Scientist: Which surface of the target does this nanobody cover?

Colleague: The target is the cell division protein BolA from Acidithiobacillaceae, and the binder lies along the edge of a strand and across a neighbouring helix. The structures and the effects on binding here are all computed, not measured.

Scientist: Here is the target: MSKTLLEKALREALTPELLEVRDRTEAHAGHSGASEGGHYELTVVSRRFEGLSALDRHRLVYDVSARIPHIHALAIRAWTPDEHAQRAARRSTGRSRPVVL

And the starting nanobody, numbered sequentially rather than by an antibody scheme: EVQLVESGGGVVQPGGSLRLSCAASGFTISGSYLYWYRQAAGIERELIASILGGGWIRYVKSVKGRFTISRDNSENTMYLQMNSLRAEDTGLYYCAKASEDIMIIGKPFTDGNGYWGQGTLVTVSS

Modelled complex:
């Protein structure tokens, strides 16, 4: 629920070329049975970040995200398309190797 | 090598004050994303204060108005001034630095998101 709302809000506000919203709530120790606030890791790649400081980009993503109810924690990565392309060119394009015994 | 070393912890009575220091080496604190966390026995570390980038400062509700985060760029040191201390403020206090491309709100760092000091103990008791 909150993940979908968060994705929609970020797409509408930032028109990202890439958007990843990873739910990390289960990594939090001491799970609550009452669905209390989510923990999300965000990767946002947008031309809207061109010319902005890192802090300004992060505040922009945070300001959009803060409107969504039930978000407890965020980890935010915010890149321009050029920055993301440079990182992708350095990364191996291979998927993780098959897990063997 | 990024290193963070906390100091200034101790034993204090309720209503007292302490000033914690976080000495940084291996990077310049100016423009960094820096955080104070605390951990009471048996519970997960909790974010309590942050000073982000050029000076966006945030506090959690339980310490707002009592604690003040600051930094001294010439000493490459971050501080936490703690006033009006209460028993529930007892715990191990850590400073932390995020990776340069990650901002953290409300959650402890994972191993890939930043660096931690070893902590300084604060005990508030009568």
């Amino acid at each position: 629920m909150s993940k979908t709302l968060l994705e929609k809000a970020l797409r509408e506000a930032l028109t990202p070329e890439l958007l990843e919203v990873r739910d990390r709530t289960e990594a939090h120790a001491g799970h609550s049975g009452a669905s209390e606030g989510g923990h999300y890791e965000l990767t946002v790649v947008s031309r809207r970040f061109e010319g902005l400081s890192a802090l300004d980009r992060h505040r922009l993503v945070y300001d959009v995200s803060a409107r969504i109810p039930h978000i407890h924690a965020l980890a935010i990565r915010a890149w321009t398309p050029d920055e993301h392309a440079q990182r992708a060119a350095r990364r191996s394009t291979g998927r993780s190797r098959p897990v063997v015994l | 090598e990024v290193q963070l070393v906390e100091s200034g912890g101790g034993v204090v009575q309720p209503g007292g004050s302490l000033r914690l220091s976080c000495a940084a080496s291996g990077f310049t604190i100016s423009g960094s994303y820096l955080y104070w966390y605390r951990q009471a026995a048996g519970i997960e570390r909790e974010l309590i204060a942050s000073i982000l980038g050029g000076g966006w400062i945030r506090y959690v509700k339980s310490v707002k108005g009592r604690f003040t985060i600051s930094r001294d760029n010439s000493e490459n040191t971050m501080y936490l001034q703690m006033n009006s201390l209460r028993a529930e403020d007892t715990g191990l206090y850590y400073c932390a630095k995020a990776s340069e491309d990650i901002m953290i709100i409300g959650k402890p760092f994972t191993d890939g998101n930043g660096y931690w000091g070893q902590g300084t103990l604060v005990t508030v008791s009568s």

I need a binder at least as good as the working design, meaning the best so far. Does D to W at position 101, with G to Y at position 106, clear that bar?

Colleague: No, it is predicted to fall far short. In the binder's CDR3, D101 forms a salt bridge with target R87, while G106 grazes target H72 and A73. The variant has no reliable placement. Lost charge or added bulk could be responsible, but the two substitutions can't be separated.

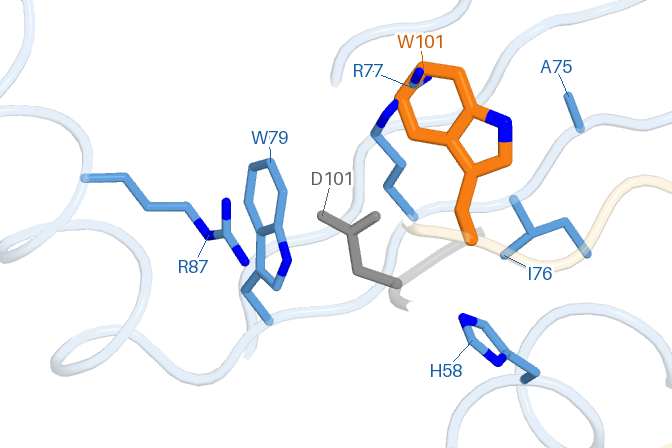
D to W at position 101, overlaid on the earlier pose, with the old side chain gray, the new one orange and target residues, including R77, W79 and R87, blue. Throughout, dashed lines are the polar contacts of just the one model drawn; a bond that most other predictions lack is treated as absent in the text.

Scientist: If the binder carried M to D at position 103, would binding get stronger?

Colleague: No, it is expected to weaken sharply. Binder M103 rests against target H58, and its backbone hydrogen-bonds to that of target I76. With aspartate, no convincing complex emerges, perhaps because a short, charged side chain can't replace methionine's nonpolar packing.

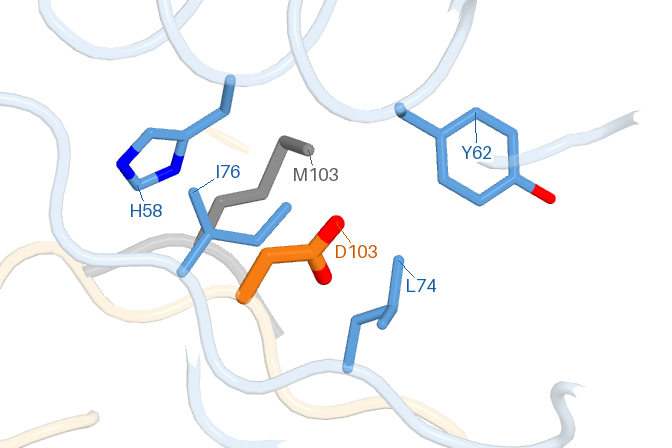
M to D at position 103, with target H58, Y62, L74 and I76.

Scientist: Judge Y to R at position 33. Does binding drop?

Colleague: Yes, predicted binding drops steeply. Y33, in CDR1, lies against target L55 and H58, hydrogen-bonding to H58 and the backbone of L55. The arginine design has no dependable pose. Arginine can donate hydrogen bonds, but probably can't reproduce that arrangement of ring and hydroxyl.

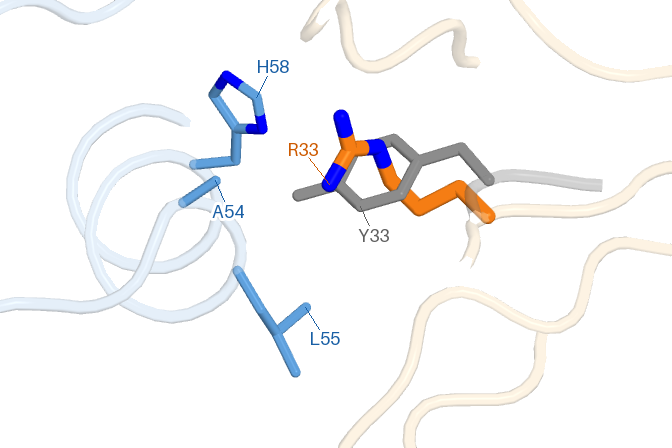
Y to R at position 33, with target A54, L55 and H58.

Scientist: Would I to E at position 102, plus G to S at position 106, tighten or loosen the grip?

Colleague: Loosen it greatly, by the predictions. Binder I102 covers target A75 and R77, whereas G106 makes only glancing contact. Glutamate might seem a partner for R77, yet this design can't be placed with confidence. Losing either isoleucine's nonpolar surface or glycine's flexibility could matter.

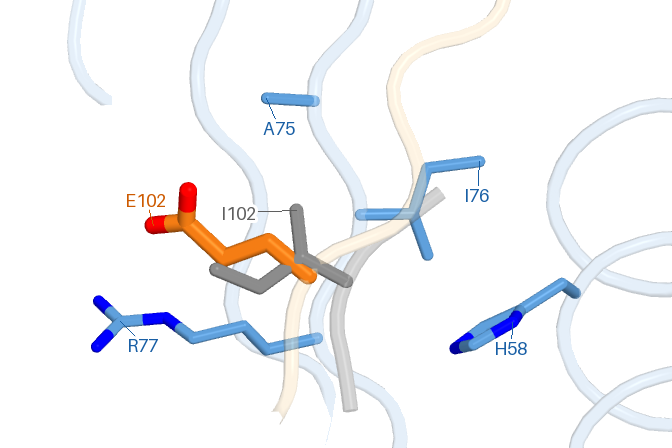
I to E at position 102, with target A75, I76 and R77.

Scientist: Is W to M at position 56, together with D to L at position 101, an upgrade?

Colleague: No, it's a large predicted downgrade. W56, in CDR2, spreads across L55, R59 and Y62 on the target helix. Methionine offers less surface, and leucine can't keep D101's salt bridge to target R87. Either loss might explain why the binding geometry becomes uncertain.

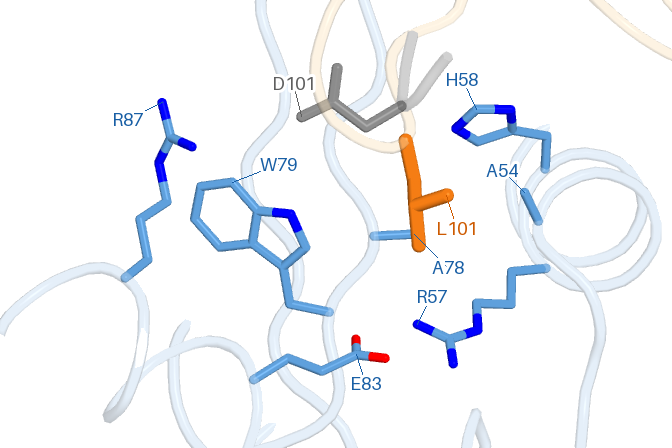
D to L at position 101, with target H58, W79 and R87.

Scientist: What verdict would you give W to E at position 56 with K to Q at position 107?

Colleague: Very unfavourable; computed binding goes far down. The tryptophan ring on the helix is gone, as is the binder lysine that leans on target H39 and A73. No trustworthy pose remains. I suspect the ring matters, but this pair doesn't isolate it.

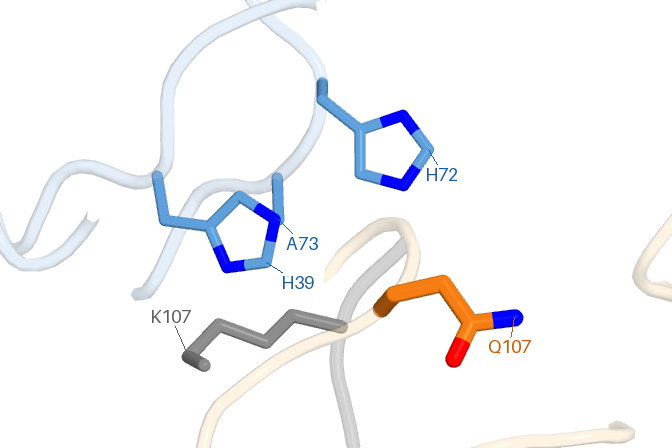
K to Q at position 107, with target H39, H72 and A73.

Scientist: Does L to I at position 52, with I to Y at position 105, at least match the working design?

Colleague: No, its predicted binding is far poorer. L52, in CDR2, only brushes target L55. Binder I105 sits against target Y62 and pairs backbone to backbone with target L74. Tyrosine may be too large there, though the new pose is unresolved and either substitution could contribute.

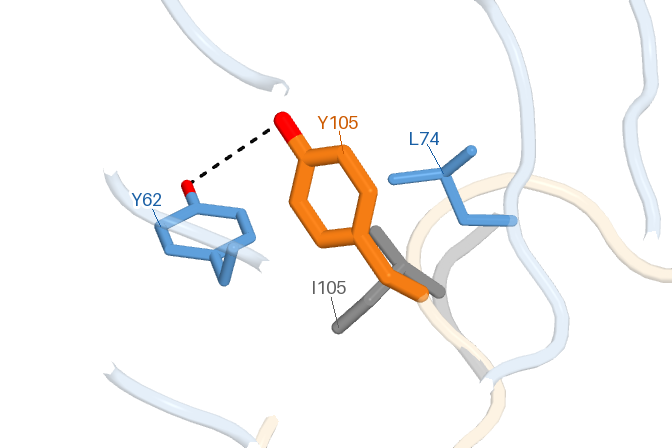
I to Y at position 105, with target Y62 and L74.

Scientist: Would K to H at position 107 make binding stronger?

Colleague: No, it is expected to stay about the same. Lysine contacts target H39 and A73. Histidine keeps A73 and exchanges H39 for packing and a hydrogen bond with target H28. That looks like an even trade, and the starting sequence remains the working design.

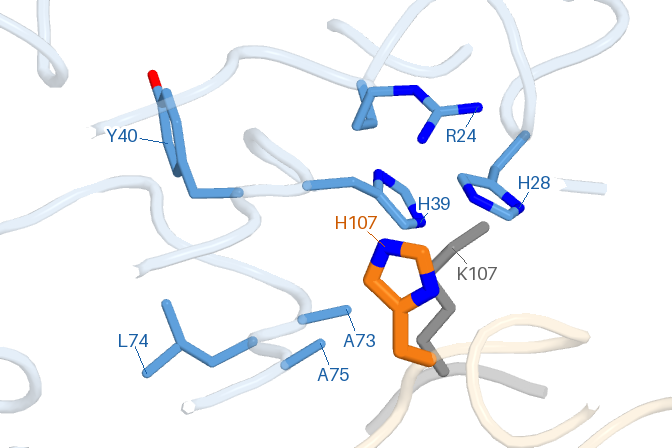
K to H at position 107, with target H28, H39 and A73.

Scientist: Take G to E at position 54. Does binding drop?

Colleague: No, predicted binding climbs. This CDR2 glycine hardly reaches target L55, while glutamate settles against it. The gain plausibly comes from the side chain's methylene groups covering the leucine, since no salt bridge appears. E54 joins the working design.

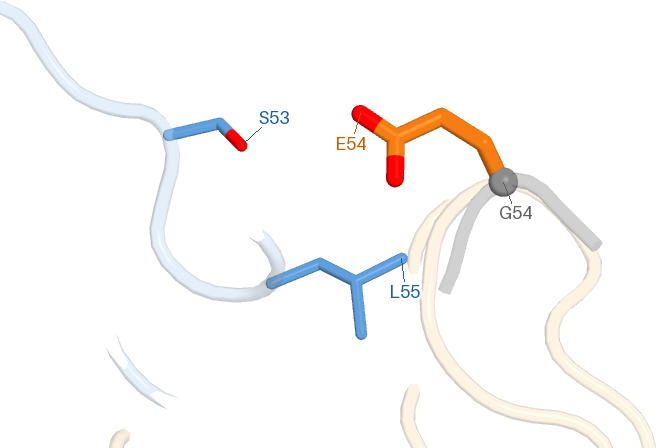
G to E at position 54, with target S53 and L55.

Scientist: Would G to L at position 112 tighten or loosen the grip?

Colleague: Likely neither, as modelled. Neither residue at this CDR3 position holds a steady contact with the target. Elsewhere, binder M103 picks up packing with target Y62 and I76, without a clear benefit. The working design keeps G112.

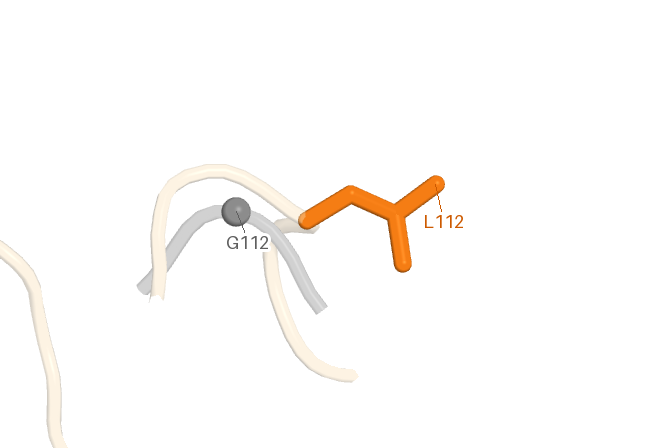
G to L at position 112, with no target residue near enough to draw.

Scientist: Is M to I at position 103 an upgrade?

Colleague: No, it's a severe downgrade in the predictions. Methionine's contact with target H58 and backbone pairing with I76 give way to an uncertain pose. Isoleucine is nonpolar too, so hydrophobicity seems insufficient. The site may need methionine's long, flexible, unbranched shape.

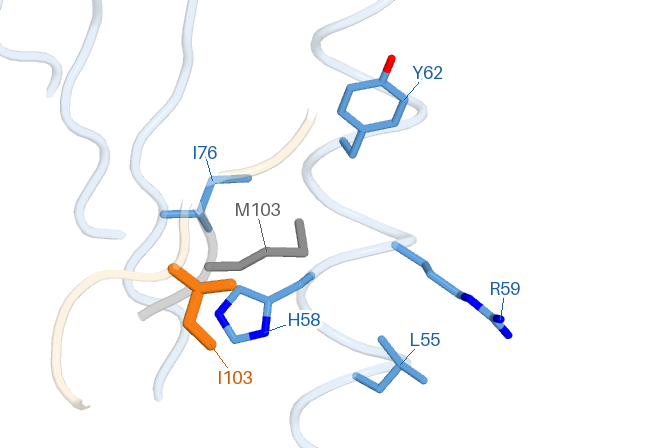
M to I at position 103, with target H58, Y62 and I76.

Scientist: What is your verdict on D to F at position 101?

Colleague: Unfavourable; computed binding goes down. In the working design, D101 lies against target W79 and forms the salt bridge with R87. Phenylalanine only skims those and nearby residues, and binder E54 loses its hold on target L55. The ring apparently offers little in exchange for the acid.

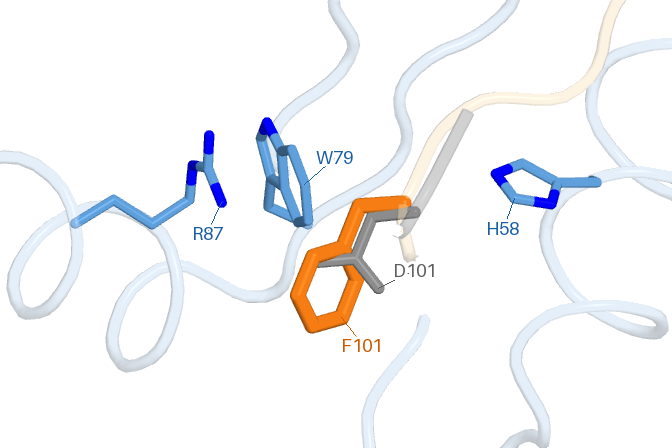
D to F at position 101, with target H58, W79 and R87.

Scientist: Does L to Y at position 52 clear the bar set by the working design?

Colleague: Yes, and it is predicted to surpass it. Both leucine and tyrosine make only faint contact with target L55, so the contacts don't explain the gain. Y52 is carried forward alongside E54.

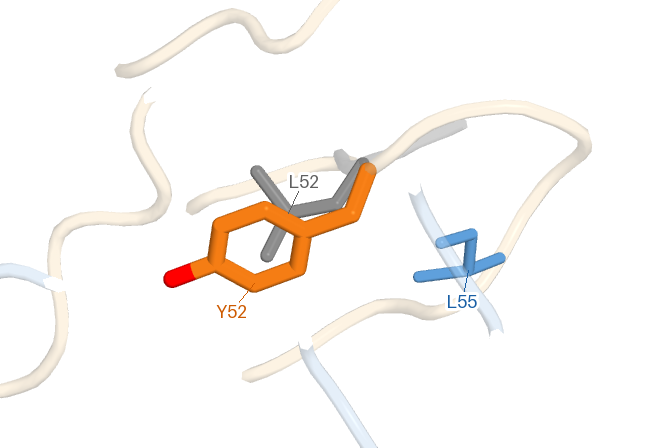
L to Y at position 52, with target L55.

Scientist: If the binder carried D to K at position 101 and I to V at position 102, would binding strengthen?

Colleague: No, it is expected to weaken greatly. D101 now touches the target only lightly. Lysine adds a backbone hydrogen bond with target I76, and binder I105 gains packing with target L74, but valine keeps target A75 while losing R77. That loss, or a positive charge near the target's arginines, may outweigh the additions.

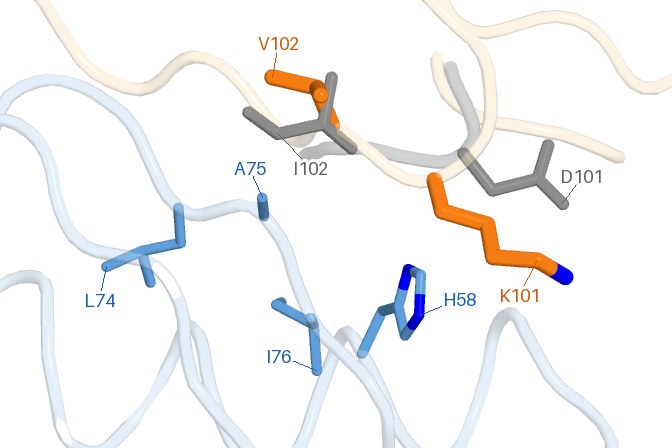
D to K at position 101 and I to V at position 102, with the old binder overlaid on the new pose beside target H58, L74, A75 and I76.

Scientist: Judge R to K at position 58 with I to F at position 102. Does binding drop?

Colleague: Yes, by a wide predicted margin. Lysine preserves the hydrogen bond from CDR2 to target Y62, and phenylalanine still meets target A75 and R77. Binder K107 slips away from target H39, but the contacts hardly account for so large a fall.

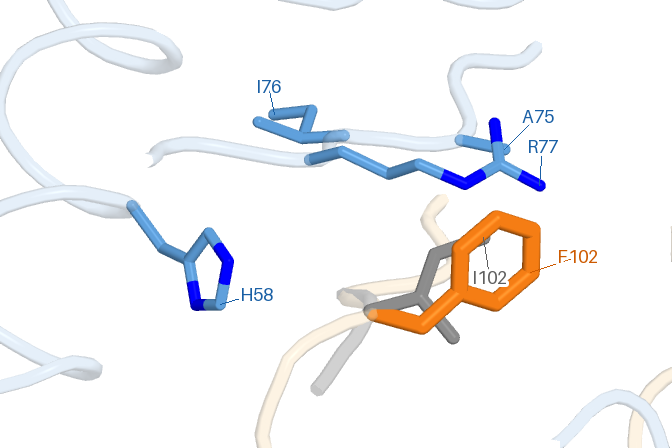
I to F at position 102, with target A75, I76 and R77.

Scientist: Would Y to N at position 33 and I to D at position 105 tighten or loosen the grip?

Colleague: Loosen it drastically, as computed. Y33 now hydrogen-bonds to the backbone of target A54 as well as L55, and I105 rests against target Y62. The variant finds no credible pose. Both replacements are small and polar, so they probably strip packing from the helix.

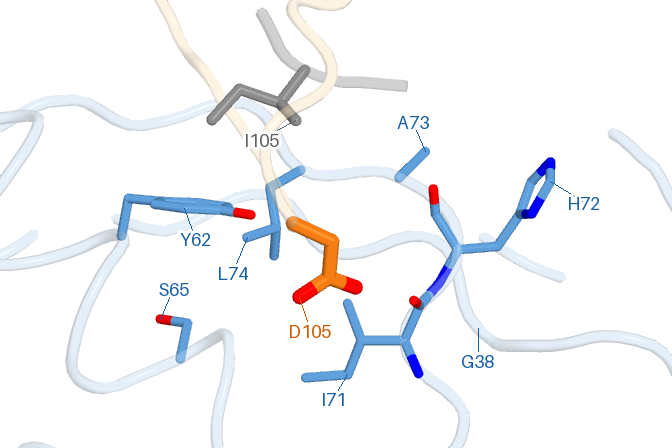
I to D at position 105, overlaid on the earlier pose, with target Y62, I71 and L74.

Scientist: Is M to S at position 103 an upgrade?

Colleague: No, it's a major predicted downgrade. Here methionine nestles against target H58 and I76 while keeping its backbone bond to I76. Serine leaves the binder's placement in doubt. Like aspartate and isoleucine, it presumably lacks the reach to fill that space.

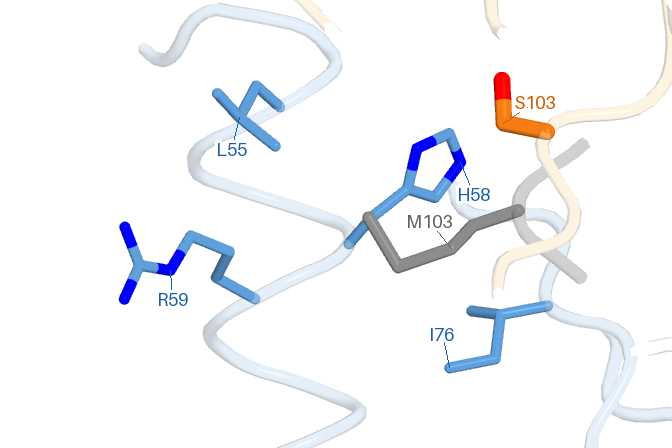
M to S at position 103, overlaid on the earlier pose, with target L55, H58, R59 and I76.

Scientist: What verdict would you give K to G at position 107 with G to L at position 112?

Colleague: Favourable; predicted binding goes up, and both are kept. Lysine's packing with target H39 shrinks to light contact, while L112 now reaches target E41. Binder P108 also gains contact with target H28, and binder F109 with target R24 and H39. Glycine may let the loop resettle. L112 alone is neutral in an earlier design, but G107 never appears alone, so the credit stays with the pair.

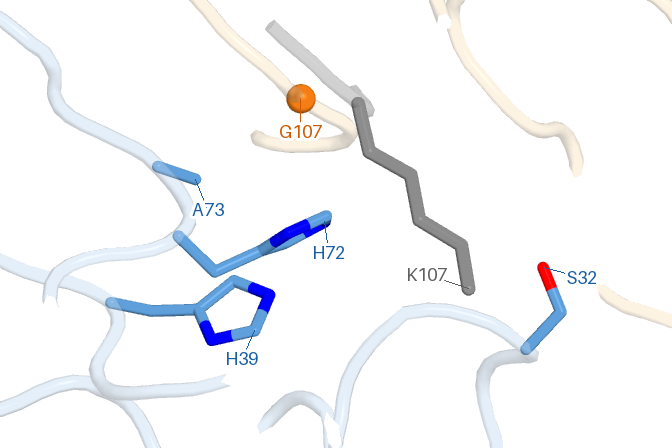
K to G at position 107, with target H39, H72 and A73.

Scientist: Which design comes out best overall?

Colleague: The one carrying Y52, E54, G107 and L112. Its interface is confidently modelled, and it is predicted to bind far better than the start: EVQLVESGGGVVQPGGSLRLSCAASGFTISGSYLYWYRQAAGIERELIASIYGEGWIRYVKSVKGRFTISRDNSENTMYLQMNSLRAEDTGLYYCAKASEDIMIIGGPFTDLNGYWGQGTLVTVSS

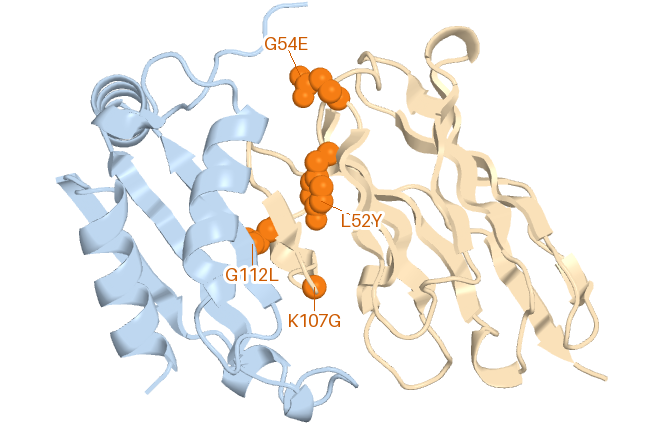
The whole final complex, with the target pale blue, the binder pale orange and side chains that differ from the start as orange spheres.

Scientist: So what does this target want from a binder?

Colleague: The predictions favour a CDR3 that pairs with the target's strand, binder M103 with target I76 and binder I105 with target L74. Position 103 prefers long, flexible methionine. Isoleucines at 102 and 105 supply nonpolar packing, although the evidence there comes from paired substitutions. On the helix, the favoured binder residues are Y33 with its ring and hydroxyl, the broad W56, and R58 hydrogen-bonding to target Y62. Near target L55, E54 and Y52 each help.

Farther along CDR3, the predictions favour G107 with L112, in a loop where P108 and F109 also meet the target. Acids face the target's arginines in the final model, binder E100 with R77 and R87, and binder D111 with R24, though neither position is varied.

The predictions argue most directly against shortening or branching M103, putting arginine at 33, or trading D101 for phenylalanine. Every design that replaces W56, D101, I102 or I105 also fares worse, so those are best left in place.